# Nanobody replacements against a Rieske domain-containing protein

The starting design is a 124-residue nanobody that sits against strands and loops of its target, a Rieske domain-containing protein from Alcanivoracaceae.

Target sequence: MTRGAFLFQRLLRLDQLHDGLKARFRLGRHELLLVCVGTEVFILDARCPHAGADLGRGSLSGYQLRCPGHGQTFDVRAGGRAGQPARYPVVYDGQWLGVEL

Starting design: QVQLVESGGGLVQPGGSLRLSCVASGFNFSIYTNADLGWFRQAPGKEREGLSLILLDSSGRTSYSDSVKGRFTISRDNAKNTVYLQMNSLKPEDTAVYYCVALRLGGHKLYMYWGQGTQVTVSS

The two are predicted to dock like this:
Amino acid sequence: MTRGAFLFQRLLRLDQLHDGLKARFRLGRHELLLVCVGTEVFILDARCPHAGADLGRGSLSGYQLRCPGHGQTFDVRAGGRAGQPARYPVVYDGQWLGVEL
Amino acid sequence: QVQLVESGGGLVQPGGSLRLSCVASGFNFSIYTNADLGWFRQAPGKEREGLSLILLDSSGRTSYSDSVKGRFTISRDNAKNTVYLQMNSLKPEDTAVYYCVALRLGGHKLYMYWGQGTQVTVSS
Repeated sequence: MTRGAFLFQRLLRLDQLHDGLKARFRLGRHELLLVCVGTEVFILDARCPHAGADLGRGSLSGYQLRCPGHGQTFDVRAGGRAGQPARYPVVYDGQWLGVEL
Repeated sequence: QVQLVESGGGLVQPGGSLRLSCVASGFNFSIYTNADLGWFRQAPGKEREGLSLILLDSSGRTSYSDSVKGRFTISRDNAKNTVYLQMNSLKPEDTAVYYCVALRLGGHKLYMYWGQGTQVTVSS
């Protein structure tokens, strides 16, 4: 892991993180959803593979993220597996949390 | 399970100094070389602010927010599983609860652990 990685994209400051945070970001064509559950921070694809669903408008209960358009629930810990939203590895550099795209 | 316990807070006059300590348990500094420790603070009625990070890797690289750079120094003692924040030239605006924080990456996610905080009050 490179903390000053060449493709690093800032999303938010580390001091903005808190349990229950659910925040949506757009980086070019990538639509990302950052979620905090307890001490864990995940970054997922914000869009269901099916058109029109914005997981950022869904509910988060524990690790379960519910799609508002389709009613399907996803365990954020299973991101990147078949049938789940894609997962983006979380990185940070200095006071900034982000992704490498 | 990770626990972080801060100490060393208190009341100090403007221009004074304090040294905060944070002892980690359930988290061995010598094993988690891809982790960082740091200090955050939150003043009454203000948003939480990240102050400083120190890497646990062999580099020991540090970073500081502009608000404390040159006045605060982060350091660590791996044998004691302890991180310190030396705070010099304290100002009333430094009055806050100070939190020790541990950051670790694993499984493509971030783990962020917080201490319970220690109060620092700078007043004349």

Numbering is sequential along each chain, with no antibody scheme applied. The binder's CDR3 loop supplies most contacts, forming backbone hydrogen bonds with target T39, V41, R87 and V90. Binder D36, L103, L105 and L110 gather around target Y92, while the framework meets target L14, D15 and L17.

Structures and outcomes are computed, not measured: each effect rests on the score of a predicted interface. Every replacement is made in the working design, the best so far, and compared with it.

## Y111G

Problem: Binder Y111, in CDR3, rests against target E40. What happens with glycine?

Solution: The design is far inferior by the score. No reliable placement is predicted. Glycine removes the side chain and frees the backbone, which may unsettle the hydrogen bonds made by its neighbours on both sides.

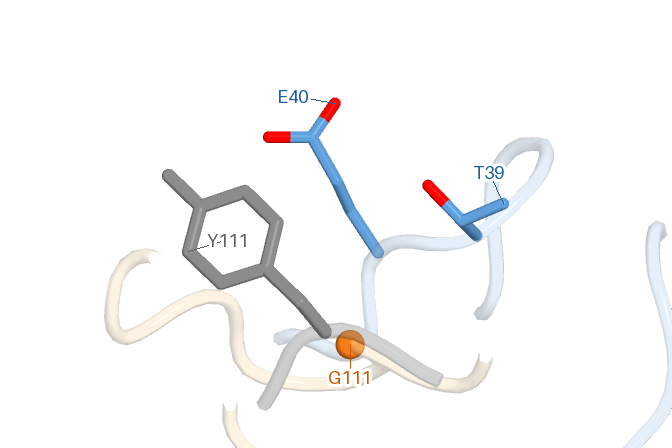
Y111G laid onto the earlier pose near target T39 and E40, with the old side chain gray, the new orange and target residues blue. In every panel, a dashed line is a polar contact in that particular model; the description keeps to bonds found in a majority of the models.

## L105E

Problem: How does glutamate compare with leucine at CDR3 position 105?

Solution: By the score, it is far inferior. Leucine lies against target Y92, whereas the variant's position is uncertain. A charged group is probably a poor partner for that aromatic ring, since it is costly to strip of water.

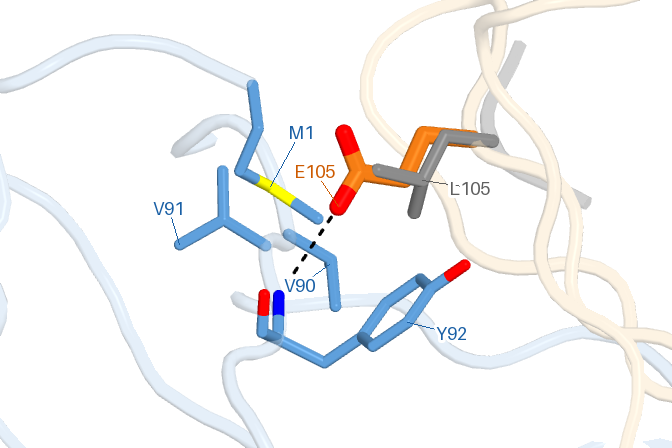
L105E with target M1, V90, V91 and Y92.

## D36W

Problem: What follows when tryptophan replaces aspartate in CDR1?

Solution: The result is far inferior by the score. Binder D36 both touches target Y92 and hydrogen-bonds to it. Tryptophan yields no dependable complex, perhaps because it removes a hydrogen-bond acceptor and crowds the site.

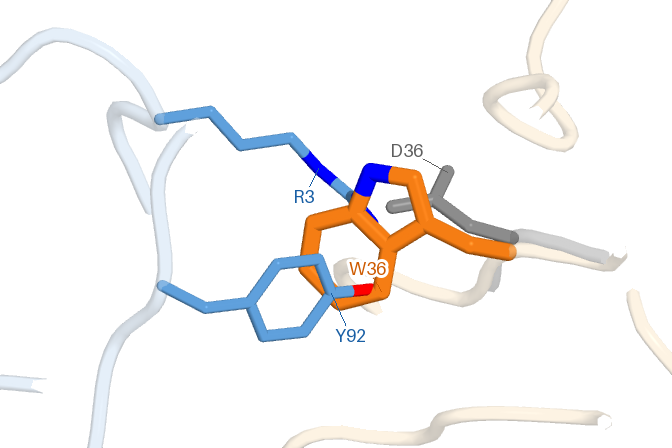
D36W laid onto the earlier pose, with target R3 and Y92.

## L53N

Problem: Binder L53 belongs to CDR2. How does asparagine fare there?

Solution: It proves far inferior by the score. Leucine only grazes target L14, G94 and Q95, and the variant cannot be placed with confidence. Such light contacts do not explain the drop; leucine may support the binder's own structure.

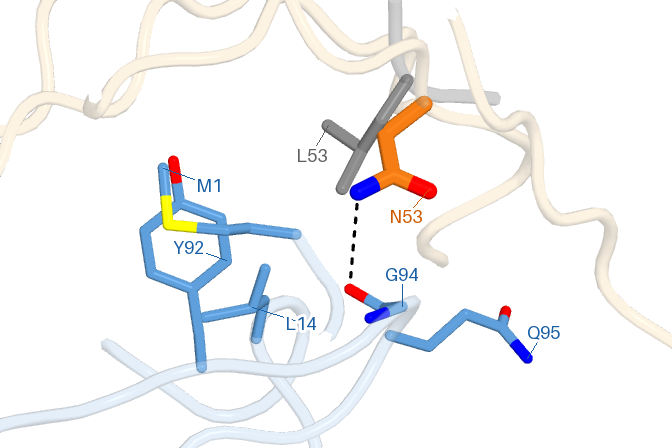
L53N among target M1, L14, Y92, G94 and Q95.

## M112L

Problem: What does exchanging methionine for leucine do near the end of CDR3?

Solution: The design is inferior by the score. Leucine keeps the contact with target L17 and the backbone bond to target T39, and binder L103 now reaches target L14. However, framework R48 and G50 lose their hydrogen bonds to target L17 and D15, respectively. The branched side chain may shift how the framework sits.

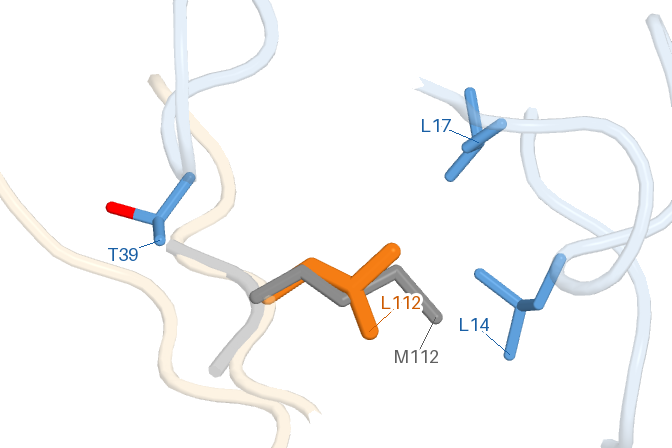
M112L beside target L14, L17 and T39.

## K109N

Problem: What is the effect of asparagine in place of this CDR3 lysine?

Solution: Asparagine is inferior by the score. Lysine lies along target E40 and F42 and forms a salt bridge with E40. The shorter, neutral residue touches target Y92 instead, suggesting that reach and positive charge both matter.

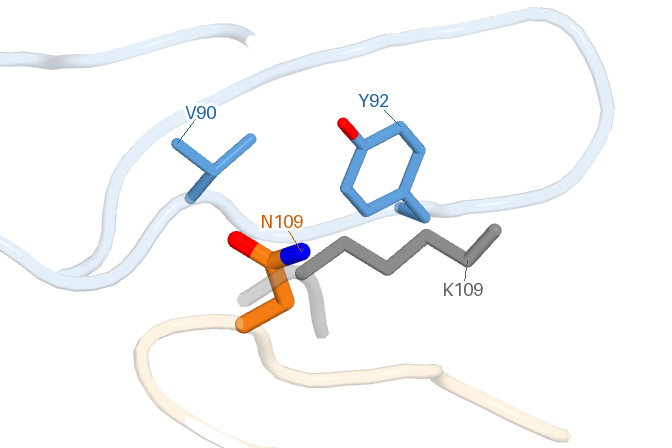
K109N with target V90 and Y92, the old binder laid onto the new pose.

## K109L

Problem: And if the same lysine becomes leucine?

Solution: This design is far inferior by the score. Its docking is uncertain, so new contacts cannot be read. Leucine offers hydrocarbon for target F42 but no charge for target E40, a likely part of the loss.

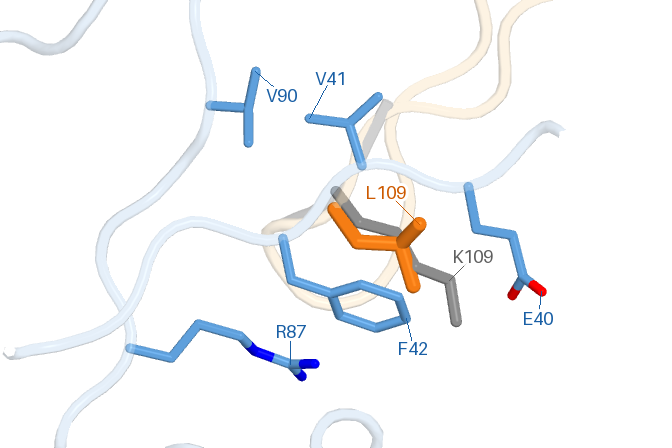
K109L with target E40, V41, F42, R87 and V90.

## L110V

Problem: How does the design respond to valine, one carbon smaller, at CDR3 position 110?

Solution: It comes out far inferior by the score. Leucine nestles among target V41, V90 and Y92 and bonds backbone to backbone with V41. Valine gives no trustworthy placement and may be too short to fill this hydrophobic patch.

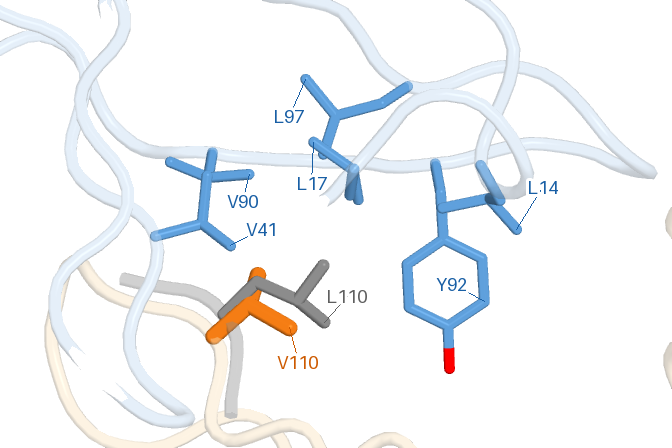
L110V laid onto the earlier pose, with target L14, L17, V41, V90, Y92 and L97.

## Y111R

Problem: What does arginine do at binder position 111?

Solution: The two designs are about level by the score, so the start remains the working design. A salt bridge to target E40 replaces tyrosine's contact with it. The cost of drawing both charges away from water may offset their attraction.

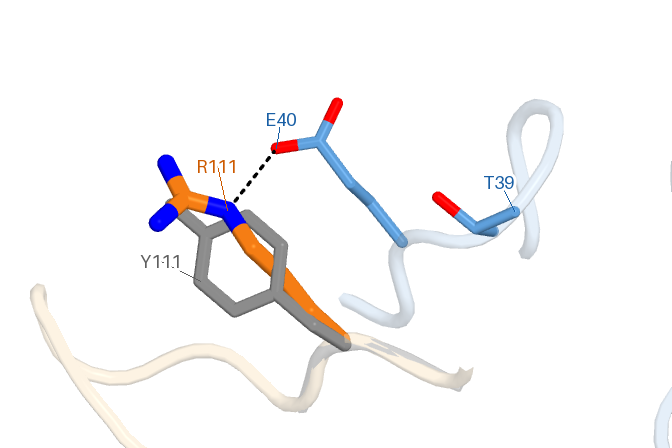
Y111R beside target T39 and E40.

## Y111T

Problem: How does threonine compare at that position?

Solution: Threonine is superior by the score, and Y111T enters the working design. It only brushes target T39 and E40. Binder M112 gains another hydrogen bond to target T39 but leaves target L17, while binder G107 and H108 lose their backbone bonds to target R87 and V90.

These contacts alone do not explain the gain. Threonine favors an extended backbone, so the position may chiefly shape the loop. That would also fit the tolerance of arginine and the penalty for glycine.

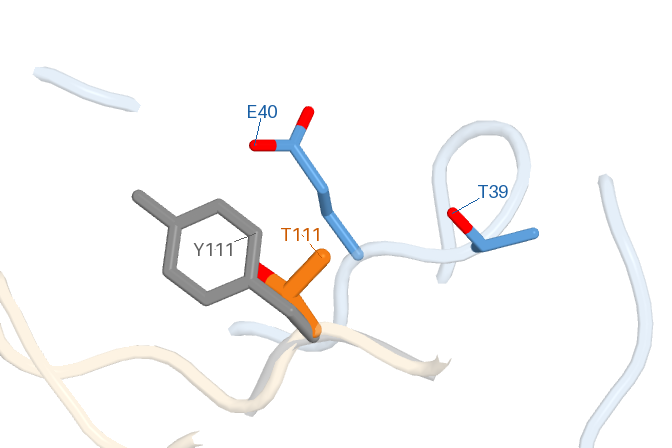
Y111T beside target T39 and E40.

## L103F

Problem: With T111 in the binder, what comes of phenylalanine at CDR3 position 103?

Solution: The replacement is inferior by the score. The ring keeps leucine's contact with target Y92 and adds target L14, while binder M112 gains contact with target L17 and T39. More contact need not mean a better fit, and these changes leave the decline unexplained.

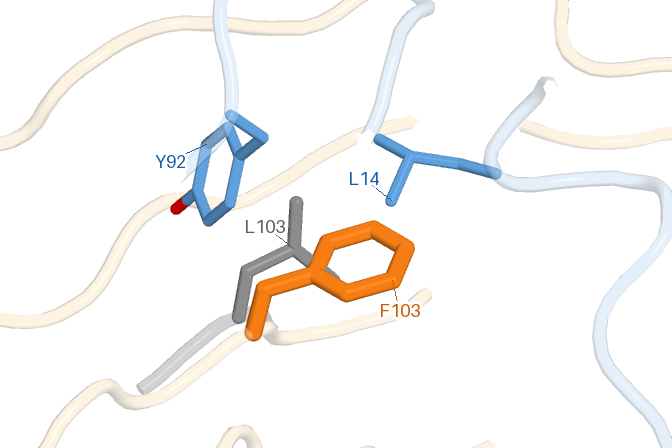
L103F with target L14 and Y92.

## M112I

Problem: What if binder M112 becomes isoleucine?

Solution: By the score, the design is inferior. Isoleucine touches target L17 and keeps the backbone pairing with target T39, but the second hydrogen bond to T39 disappears. As with leucine, branching may suit this spot less than methionine's flexible chain.

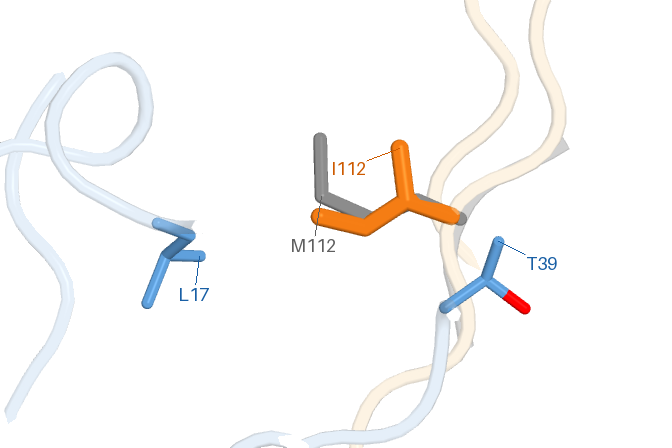
M112I beside target L17 and T39.

## H108E

Problem: How does glutamate fare in place of the CDR3 histidine?

Solution: The score is essentially unchanged, and the replacement is not kept. In the working design, histidine touches and hydrogen-bonds to target R87. Glutamate forms a salt bridge with that arginine and touches target P89, while binder G107 regains its bond to target R87. One polar pairing seems to stand in for another.

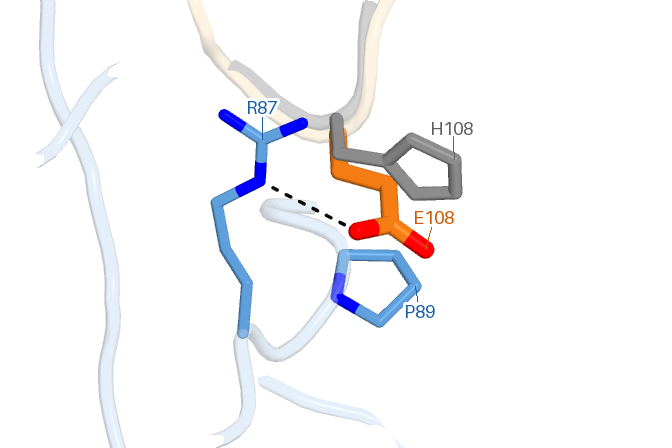
H108E with target R87 and P89.

## L105Y

Problem: What happens with tyrosine at binder position 105?

Solution: Tyrosine is far inferior by the score. Leucine's contact with target Y92 gives way to an uncertain complex. Taken with the glutamate result, this suggests a site suited to a nonpolar side chain of moderate size.

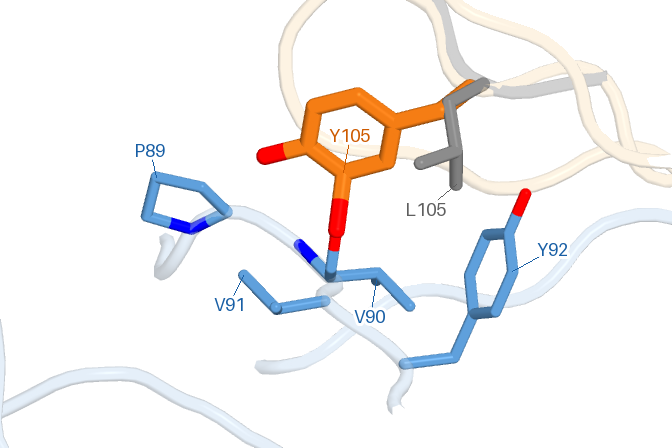
L105Y with target P89, V90, V91 and Y92.

## H108G

Problem: What follows when binder H108 becomes glycine?

Solution: The design is superior by the score, so H108G joins Y111T in the working design. Histidine's contacts with target R87 go, but position 108 again pairs with the backbone of target V90, and binder G107 bonds to target R87. Glycine may let the loop settle into a pairing with V90 that neither histidine nor glutamate makes in this background.

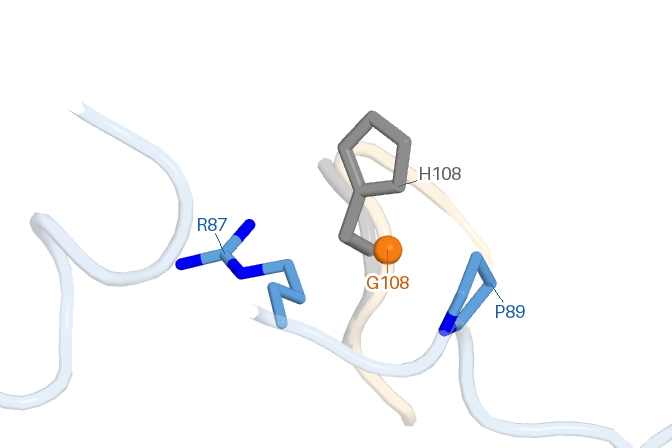
H108G with target R87 and P89.

## M112Q

Problem: How does glutamine compare with methionine at binder position 112?

Solution: It is far inferior by the score. Methionine makes two backbone hydrogen bonds with target T39, whereas the variant has no reliable placement. Glutamine is similar in length but polar, which probably suits the surroundings of target L17 poorly.

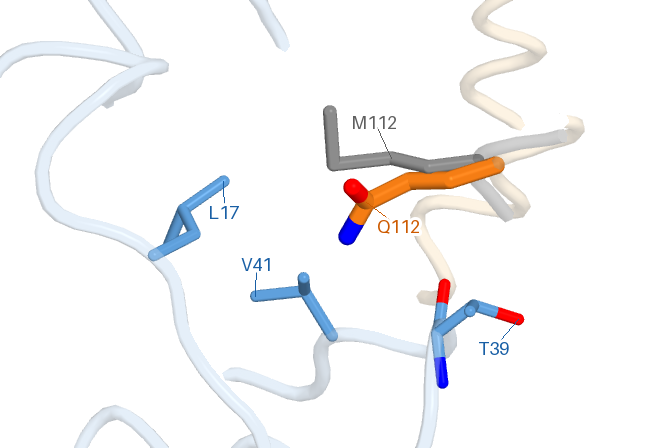
M112Q laid onto the earlier pose, with target L17, T39 and V41.

## L105E with Y111T+H108G

Problem: What does glutamate at binder position 105 do in the present working design?

Solution: Once more it is far inferior by the score. The leucine against target Y92 is gone and the docking is uncertain. The same result in two backgrounds points to a local preference.

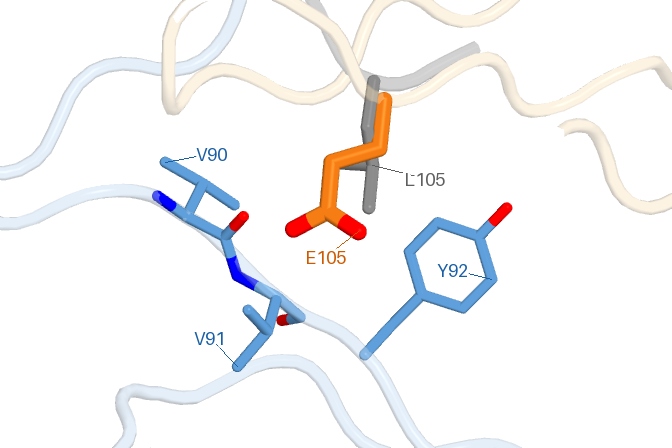
L105E laid onto the earlier pose, with target V90, V91 and Y92.

## L55R

Problem: What is the effect of arginine at CDR2 position 55?

Solution: Arginine is superior by the score and is carried into the working design. Leucine has no consistent contact with the target, and arginine only skims target Y92, so contacts do not account for the gain. A charged side chain may simply suit this peripheral spot better.

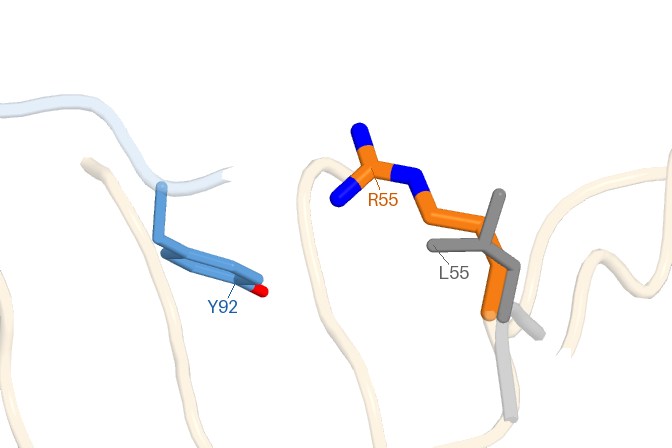
L55R near target Y92.

## L103Y

Problem: How does tyrosine fare at binder position 103?

Solution: The designs are roughly tied by the score, and leucine stays. Tyrosine retains the contact and backbone bond with target Y92 and adds target L14. Framework F40 loses touch with target L14 and D15, while binder M112 trades one hydrogen bond to target T39 for packing against it. The gains and losses may cancel.

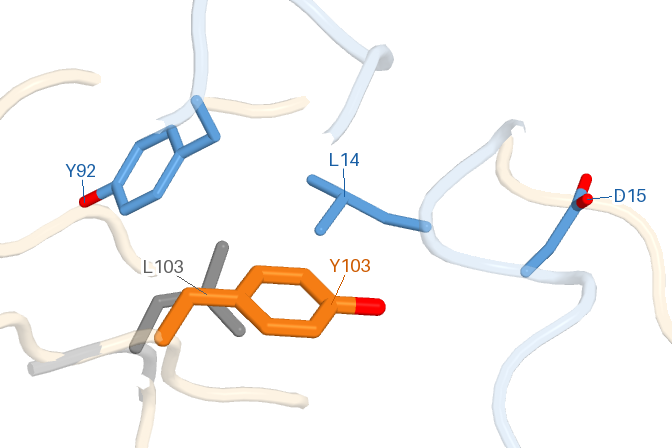
L103Y with target L14, D15 and Y92.

## Y111T+H108G+L55R

The best design overall carries these three replacements and is far superior to the start by the score.

Final design: QVQLVESGGGLVQPGGSLRLSCVASGFNFSIYTNADLGWFRQAPGKEREGLSLIRLDSSGRTSYSDSVKGRFTISRDNAKNTVYLQMNSLKPEDTAVYYCVALRLGGGKLTMYWGQGTQVTVSS

Its interface is predicted with confidence. CDR3 remains central, with binder M112 touching target L17. Binder R61 also forms a salt bridge with target D93, and binder S63 hydrogen-bonds to target Q95, though neither contact can be assigned to a single replacement.

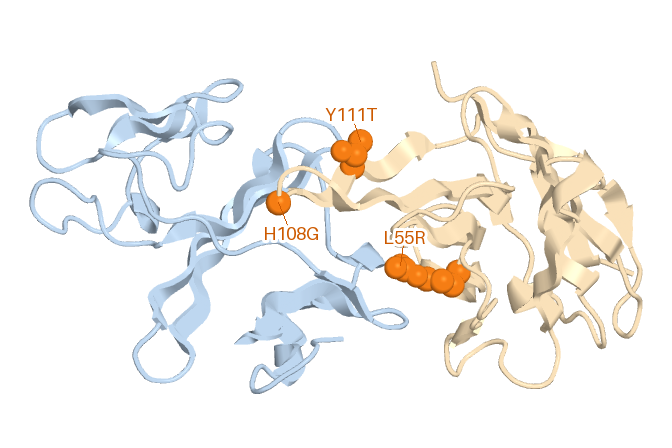
The final complex, with the target pale blue, the binder pale orange and side chains that differ from the start as orange spheres.

## What this target wants from a binder

The predictions favor a CDR3 whose backbone bonds to target T39, V41, R87 and V90, together with a close-fitting cluster around target Y92. In the binder, that cluster is aspartate at 36 and leucines at 103, 105 and 110, with tyrosine tolerated at 103. Lysine at 109 suits target E40 and F42, and the unbranched, nonpolar methionine at 112 suits target L17.

Binder positions with little side-chain contact count too: the predictions prefer threonine at 111, glycine at 108, arginine at 55 and leucine at 53.

They argue against tryptophan at 36, asparagine at 53, phenylalanine at 103, glutamate or tyrosine at 105, removing the charge at 109, shortening 110, glycine at 111, and branched or polar residues at 112. An added salt bridge at 108 or 111 brings no predicted gain, so backbone fit appears to be the better guide there.